# Designing an antibody against a helix and loop of ATP synthase subunit beta

This site on bacterial ATP synthase subunit beta poses a mixed chemical problem. Isoleucines and leucines lie beside exposed backbone, several acidic side chains and an arginine. A binder must cover the greasy surface while compensating any polar groups it removes from water.

The target sequence: MGIYPAVDPLDSTSRQLDPNVVGLDHYETARAVQGMLQRYKELRDIIAILGMDELAPEDKLTVARARKIQRFLSQPFHVAEVFTGSAGKYVPLSETIRGFKMIVAGECDHLPEQAFYMVGTIDEAFEKAKKI

The starting antibody Fv: VH: EVQLQESGPSLVKPSQTLSLTCSVTGDSITKRYWSWIRKFPGNKLEYMGYINQQGDAGYHPSLKSRISITRDTSKNQHYLQLSSVTTEDTATYYCANSMRDYWGEGTLVTVSA VL: DIVLTQSPATLSVTPGDSVSLSCRASQSATKYFHWYQQKSHESPRLLIKYISELASGIPSRFSGSGSGTDFTLSINSVETEDFGMYFCQQIGLLQITFGGGTKLEIK

Modelled complex:
Amino acid sequence: MGIYPAVDPLDSTSRQLDPNVVGLDHYETARAVQGMLQRYKELRDIIAILGMDELAPEDKLTVARARKIQRFLSQPFHVAEVFTGSAGKYVPLSETIRGFKMIVAGECDHLPEQAFYMVGTIDEAFEKAKKI
Amino acid sequence: EVQLQESGPSLVKPSQTLSLTCSVTGDSITKRYWSWIRKFPGNKLEYMGYINQQGDAGYHPSLKSRISITRDTSKNQHYLQLSSVTTEDTATYYCANSMRDYWGEGTLVTVSA
Amino acid sequence: DIVLTQSPATLSVTPGDSVSLSCRASQSATKYFHWYQQKSHESPRLLIKYISELASGIPSRFSGSGSGTDFTLSINSVETEDFGMYFCQQIGLLQITFGGGTKLEIK
């Protein structure tokens, strides 16, 4: 990835990921995203042996959402400009959390995966999907 | 309709290489994962390995040092090679698609001195 | 490695009986758990997929159930065409494992 956020919003082992520190909404969203990424990691073994076509429908959905989350983590931040030459963008933490919530809830299931690469807010992903 | 057919020698001597062909009709082998499974005389089934749409293979760890699965897309065939066979490799060998809802008829290979 | 242990090894029944075949996993299995039937001189046939979903063309007298480590294949009113071998299978953690099989035979 060419993106290095100053704080990992998904780090559930950090003392910063405590509902009394970061708010309940952030905590629950981070836990849901981590659960989905962990499921995706488990499914990669099955995909390696059987391919995507043999996944159960609910697991295909989990994989699609997890890949969107991974792409959304590649958000442009100004610090990434040092490594990629791309201009970084400032994104408030609340907007990043809102985006993750929407992906996990299935509100983005019809968007192509590439819409989530190098966007700042989830609204930018929706706009990018229109052009694809 | 997809059909699979195994072919190859029915008798192999110990220490030799067992070589089998799976011929596929009704679909392109580049569109699916394909697997080899064998059934031992005691009715035990063993998954041996697969070949994916890109031609990359993966193998059961117990066989990894002596198994090879390859393909020829122009013939729509994939192949099993198992080296250094012993009498314990005597089995009926099947090819199947990844979900194993299409199986070949199977071919019995006896390893005997 | 996940080991699947099927019991009984042989089950002798009269047509019309209802039976259950057990498959026990050495550790929790995934939902990628399937049952196969193999009749004499035939290739294996997918019977049940994802624990409980009938494969295409399988009669409704067959059913599957279970979770965790304990799985069951049930046949309600066995027919003469049902005699043969039954295998469970699990897929997970880069492993594909079959059970040792249960032979269903006529009494």

Binder residues are marked HC (heavy chain) or LC (light chain), and unmarked residues are the target's. Numbering runs sequentially along each chain, without an antibody scheme. All structures, and all judgments of whether a swap changes binding, are computed rather than measured.

## The light chain at the charged rim

The first design has methionine in place of LC Lys31 and phenylalanine in place of LC Ile96. The lysine forms salt bridges with Glu58 and Asp59 but sits near the like-charged Arg39; the isoleucine rests on Ile49. With these swaps, the target is predicted to be engaged worse than by the starting design, which is kept. No reliable pose emerges to explain why.

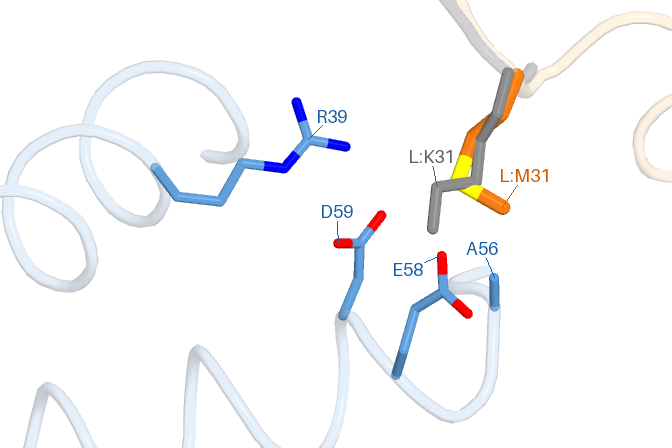
Methionine (orange) in place of LC Lys31 (gray), with target Arg39, Glu58 and Asp59 in blue. These views use one predicted model apiece and draw its polar contacts as dashes; the text follows the consensus of the predictions, so the two can differ.

## Contacts with the target's backbone

Next come arginine in place of HC Tyr50, tryptophan in place of LC Tyr50 and glycine in place of LC Leu93. The HC tyrosine hydrogen-bonds to the Ala48 backbone and touches Ile49, the LC tyrosine bonds to the Glu54 backbone and touches Ala56, and the leucine grazes Asp45. It would seem that these swaps leave predicted affinity higher, and all three carry forward.

The arginine keeps the Ala48 bond, the tryptophan covers Ala56 and Pro57, and the glycine still grazes Asp45. Elsewhere, HC Tyr33 loses Ala48 and LC Leu94 loses Ile49. The broader ring may compensate, though no swap is tested alone.

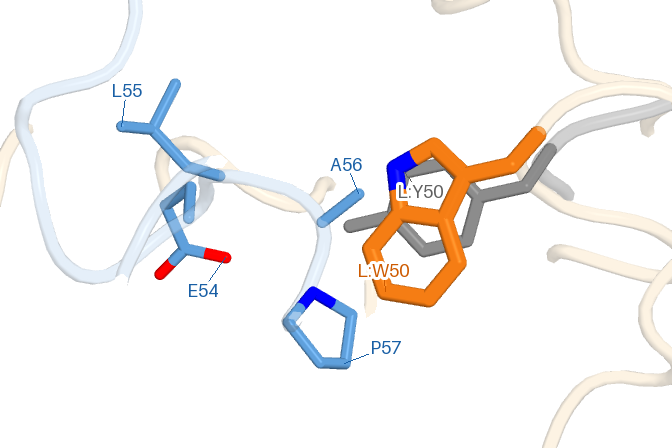
Tryptophan in place of LC Tyr50, with target Glu54, Ala56 and Pro57.

## Around Ile46, Leu55 and Asp59

LC Tyr32 lies against Ile46, Leu55 and Asp59, hydrogen-bonding to Asp59 and the Ala56 backbone. Serine replaces it, alongside asparagine in place of HC Tyr33, which covers Ile49, Leu50 and Gly51, and leucine in place of LC Gly93, near Asp45. This yields a binder expected to grip less firmly than the best design so far.

The pose shifts: serine bonds to the Glu54 backbone, asparagine only brushes Asp53, and leucine finds no lasting partner. Small polar side chains probably cannot replace the rings' packing.

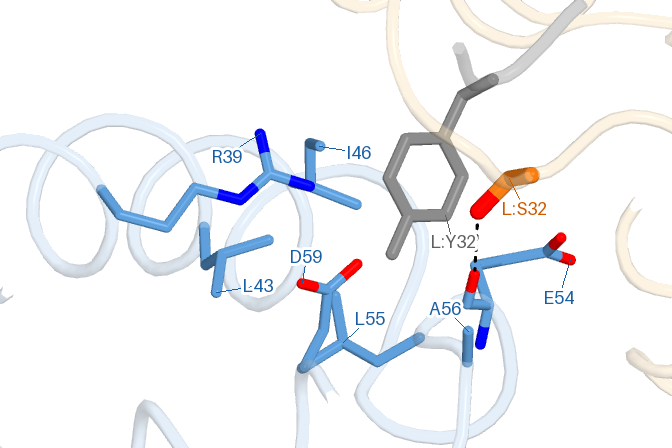
Serine in place of LC Tyr32, with target Ile46, Glu54, Leu55 and Asp59.

Another design changes the same two rings, with isoleucine in place of HC Tyr33 and valine in place of LC Tyr32, plus asparagine in place of LC Gln95, which skims Ile49. It is likely to bind far less avidly than the best design so far. Its placement is uncertain, but hydrophobicity alone may not substitute for the tyrosines.

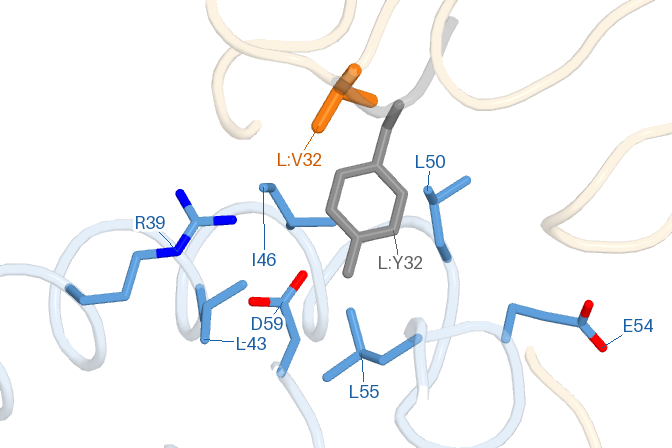
Valine in place of LC Tyr32, with target Ile46, Leu55 and Asp59.

Now arginine stands in place of LC Tyr32, the partner of Asp59, and threonine in place of HC Ser98, which touches Leu50 and hydrogen-bonds to Glu54. In this design, the modelled interaction is greatly weakened. There is no dependable pose, although a charge beside Ile46 and Leu55 could be costly.

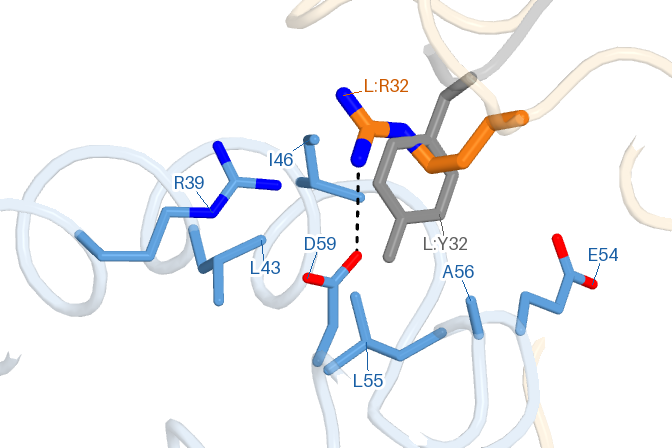
Arginine in place of LC Tyr32, with target Arg39, Ile46, Leu55 and Asp59.

The following design puts aspartate in place of both LC Tyr32 and LC Leu94, which contact Asp59 and Asp45 respectively, and phenylalanine in place of HC Tyr33, over Ile49. With these swaps, predicted engagement is far worse than for the best design so far. The contacts are unresolved, but repulsion between acids is a plausible cause.

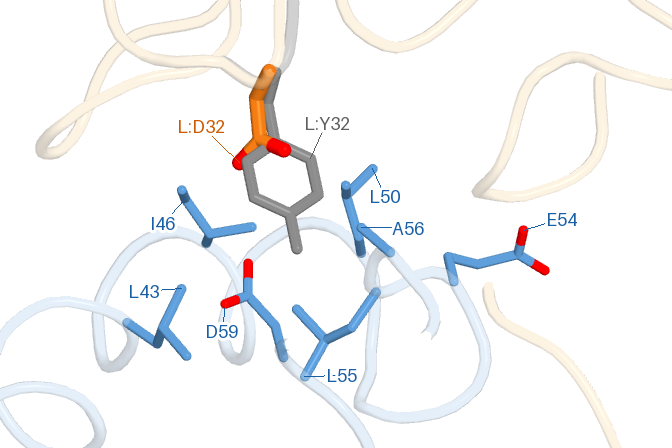
Aspartate in place of LC Tyr32, laid onto the earlier design's pose, with target Ile46, Leu55 and Asp59.

Serine in place of LC Tyr32 is tried again, with glycine in place of HC Ser98, the Glu54 partner, and serine in place of HC Arg100, which brushes Leu50. These swaps would seem to leave computed affinity much lower. The binder cannot be placed with confidence; losing the tyrosine's packing and hydrogen bonds may contribute.

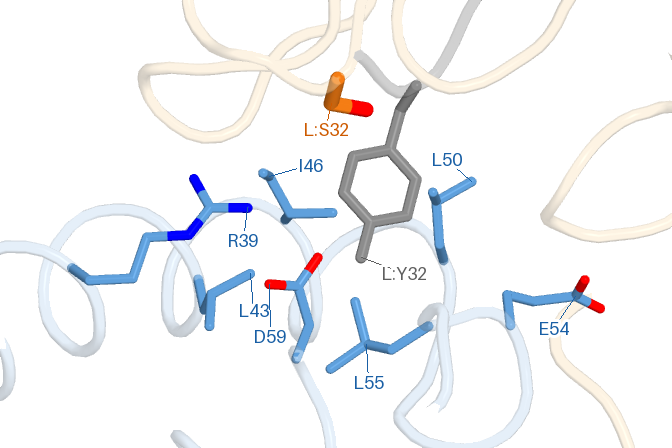
Serine in place of LC Tyr32, with target Ile46, Leu50, Leu55 and Asp59.

## The heavy chain over Ile49 to Gly51

Histidine in place of HC Tyr33 changes the ring covering this stretch. With it come tyrosine in place of LC Trp50, on Ala56 and Pro57, and valine in place of LC Ile96, on Ile49. This yields a binder predicted to hold less firmly than the best design so far.

Histidine bonds to the Ile49 and Gly51 backbone, and tyrosine regains the Glu54 bond, but Pro57 is uncovered and valine scarcely reaches Ile49. The added hydrogen bonds apparently do not repay the lost packing.

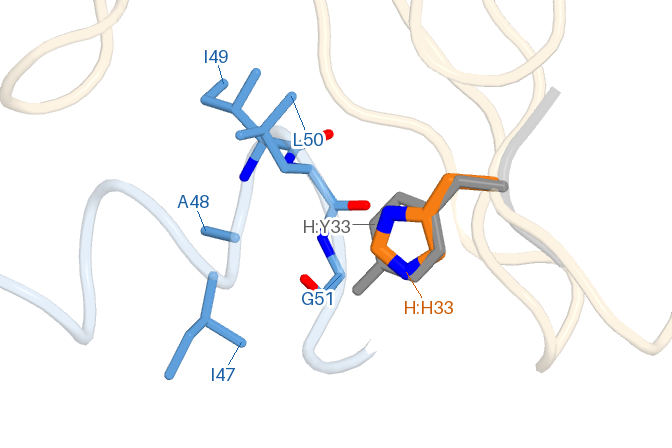
Histidine in place of HC Tyr33, with target Ile49, Leu50 and Gly51.

A related design repeats histidine in place of HC Tyr33 and tyrosine in place of LC Trp50, adding tyrosine in place of HC Arg50, which bonds to Ala48. It is expected to bind less avidly than the best design so far. Histidine packs from Ala48 to Gly51 and takes over the Ala48 bond, while HC Tyr50 rests on Ala48 and Ile49. Pro57 is again uncovered, but the contacts offer no clear explanation.

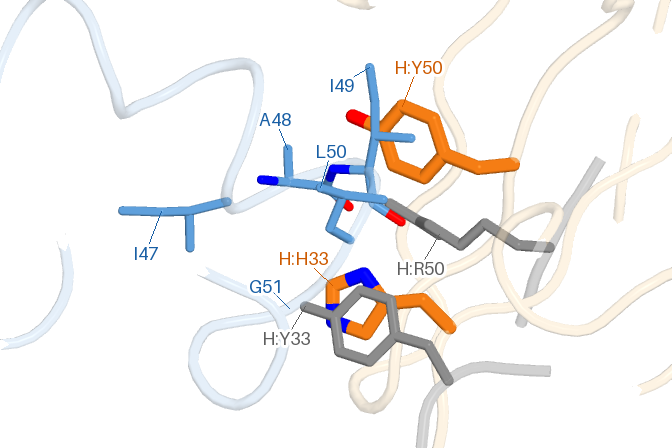
Histidine in place of HC Tyr33 and tyrosine in place of HC Arg50, with target Ile47 through Gly51.

## Around Arg39 and Glu54

Consider asparagine in place of LC Lys31, which pairs with Glu58 and Asp59 near Arg39, and methionine in place of LC Trp50, on Ala56 and Pro57. In this design, the predicted interaction is strengthened, and both swaps carry forward.

Asparagine hydrogen-bonds to Arg39, while methionine only skims Ala56. HC Met99 moves from Glu54 to Leu50, which HC Ser98 releases, and HC Arg100 gains a salt bridge with Glu54. That bridge and the relief of repulsion at Arg39 may outweigh the lost contacts.

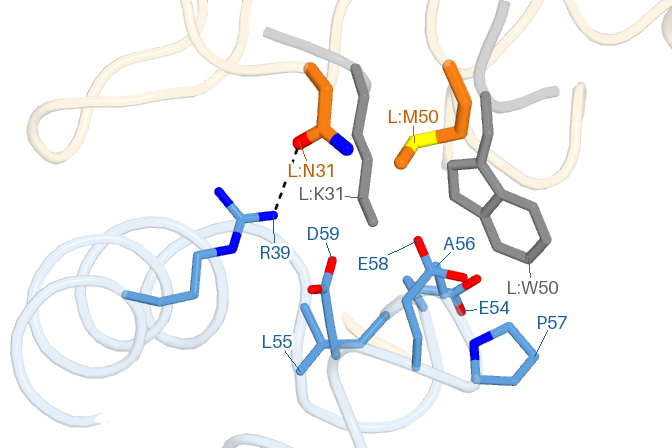
Asparagine in place of LC Lys31 and methionine in place of LC Trp50, with target Arg39, Ala56, Pro57 and Asp59.

Next, lysine returns in place of LC Asn31, the Arg39 partner, with serine in place of HC Lys31, which grazes Asp53. With this pair, modelled engagement is worse than for the best design so far. Serine likewise grazes Asp53, while lysine restores both its salt bridges and its closeness to Arg39. The LC swap therefore seems the likelier cause.

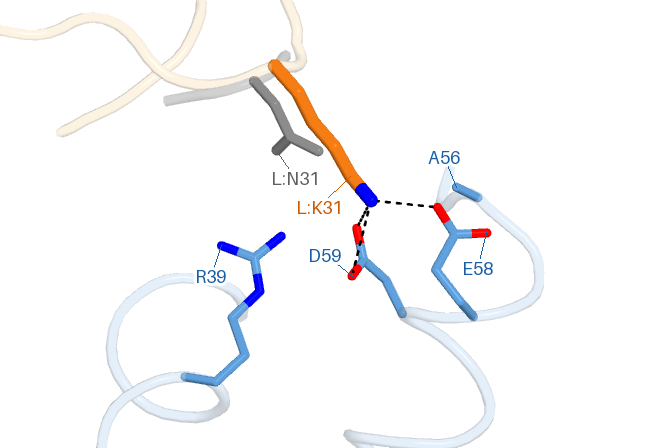
Lysine in place of LC Asn31, with target Arg39, Glu58 and Asp59.

## The hydrophobic centre

LC Ile91 nestles against Ile46, Ile49 and Leu50. Phenylalanine replaces it, alongside asparagine in place of HC Tyr33, over Ile49 to Gly51. The pair would seem to leave predicted affinity much lower. Phenylalanine misses Ile46 and asparagine hardly reaches its neighbours, suggesting poorer coverage of the hydrophobic patch.

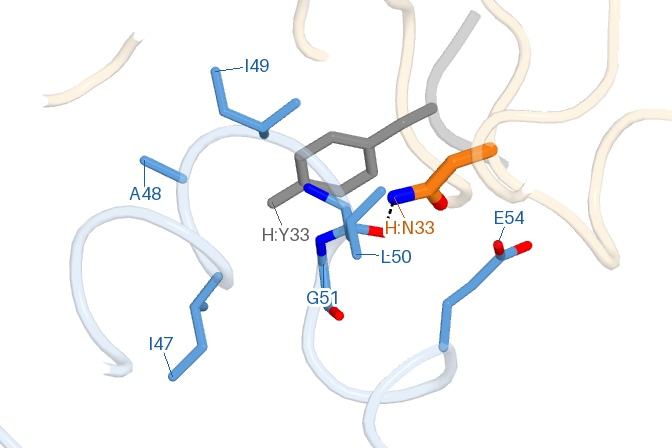
Asparagine in place of HC Tyr33, with target Ile49, Leu50 and Gly51.

Phenylalanine in place of LC Ile91, on that same patch, is then paired with glycine in place of HC Ser98, which now has no stable contact. This yields a binder expected to grip far less firmly than the best design so far. The ring reaches Asp45, Ile46 and Ile49 but misses Leu50, and glycine finds no partner. Excess bulk, a looser HC loop or both may be responsible.

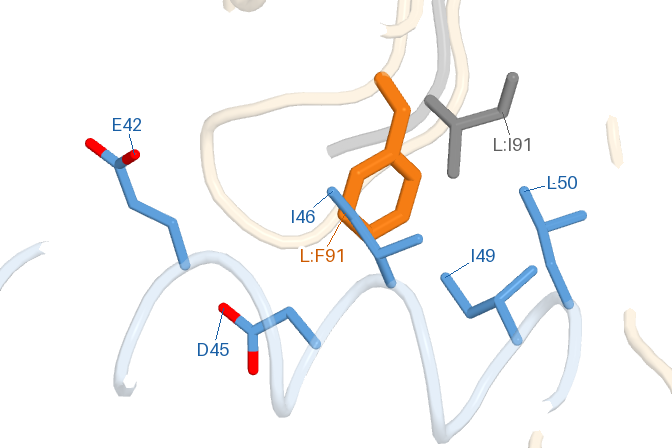
Phenylalanine in place of LC Ile91, with target Asp45, Ile46, Ile49 and Leu50.

Another design combines glycine in place of HC Ser98, asparagine in place of HC Tyr33, over Ile49 to Gly51, and lysine in place of LC Asn31, bonded to Arg39. It is predicted to bind far less avidly than the best design so far. Asparagine bonds to the Leu50 backbone, glycine brushes Leu50 and Glu54, and lysine regains its salt bridges. These gains probably cannot offset losing the ring and the Arg39 bond.

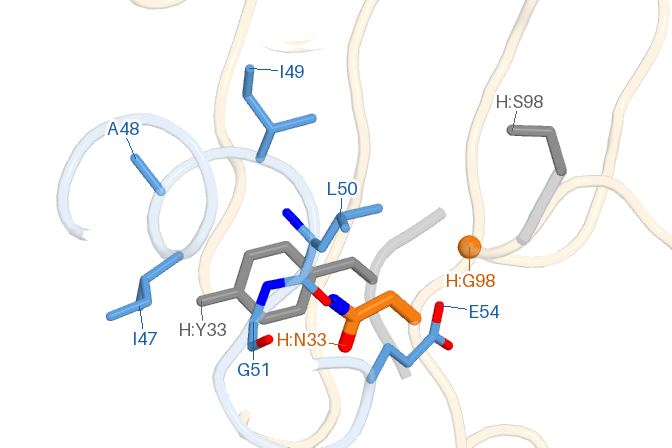
Asparagine in place of HC Tyr33 and glycine in place of HC Ser98, with target Ile49, Leu50, Gly51 and Glu54.

## The whole interface

The best design overall carries HC Arg50, LC Asn31, LC Met50 and LC Gly93. It is predicted to bind far better than the start, with moderate confidence in its modelled interface.

Its sequence: VH: EVQLQESGPSLVKPSQTLSLTCSVTGDSITKRYWSWIRKFPGNKLEYMGRINQQGDAGYHPSLKSRISITRDTSKNQHYLQLSSVTTEDTATYYCANSMRDYWGEGTLVTVSA VL: DIVLTQSPATLSVTPGDSVSLSCRASQSATNYFHWYQQKSHESPRLLIKMISELASGIPSRFSGSGSGTDFTLSINSVETEDFGMYFCQQIGGLQITFGGGTKLEIK

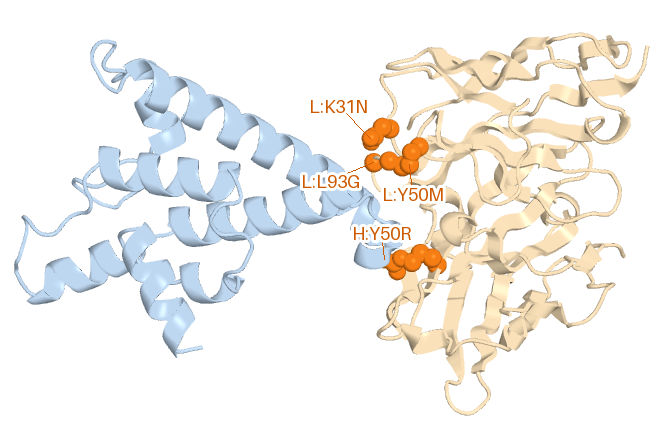
The final complex, with the target pale blue, the binder pale orange and side chains that differ from the start as orange spheres.

The predictions favor tyrosine at HC 33, covering Ile49 to Gly51, and at LC 32, where it combines packing with hydrogen bonds. They favor aliphatic side chains around Ile46, Ile49 and Leu50, supplied by LC Ile91, LC Ile96 and HC Met99. At the edges, they favor neutral LC Asn31 facing Arg39, HC Arg100 pairing with Glu54, and HC Arg50 donating a hydrogen bond to the Ala48 backbone.

They disfavor shrinking either tyrosine, putting phenylalanine at LC 91 or LC 96, introducing glycine at HC 98, and bringing like charges together. Because every design combines swaps, each preference at a single position remains an inference.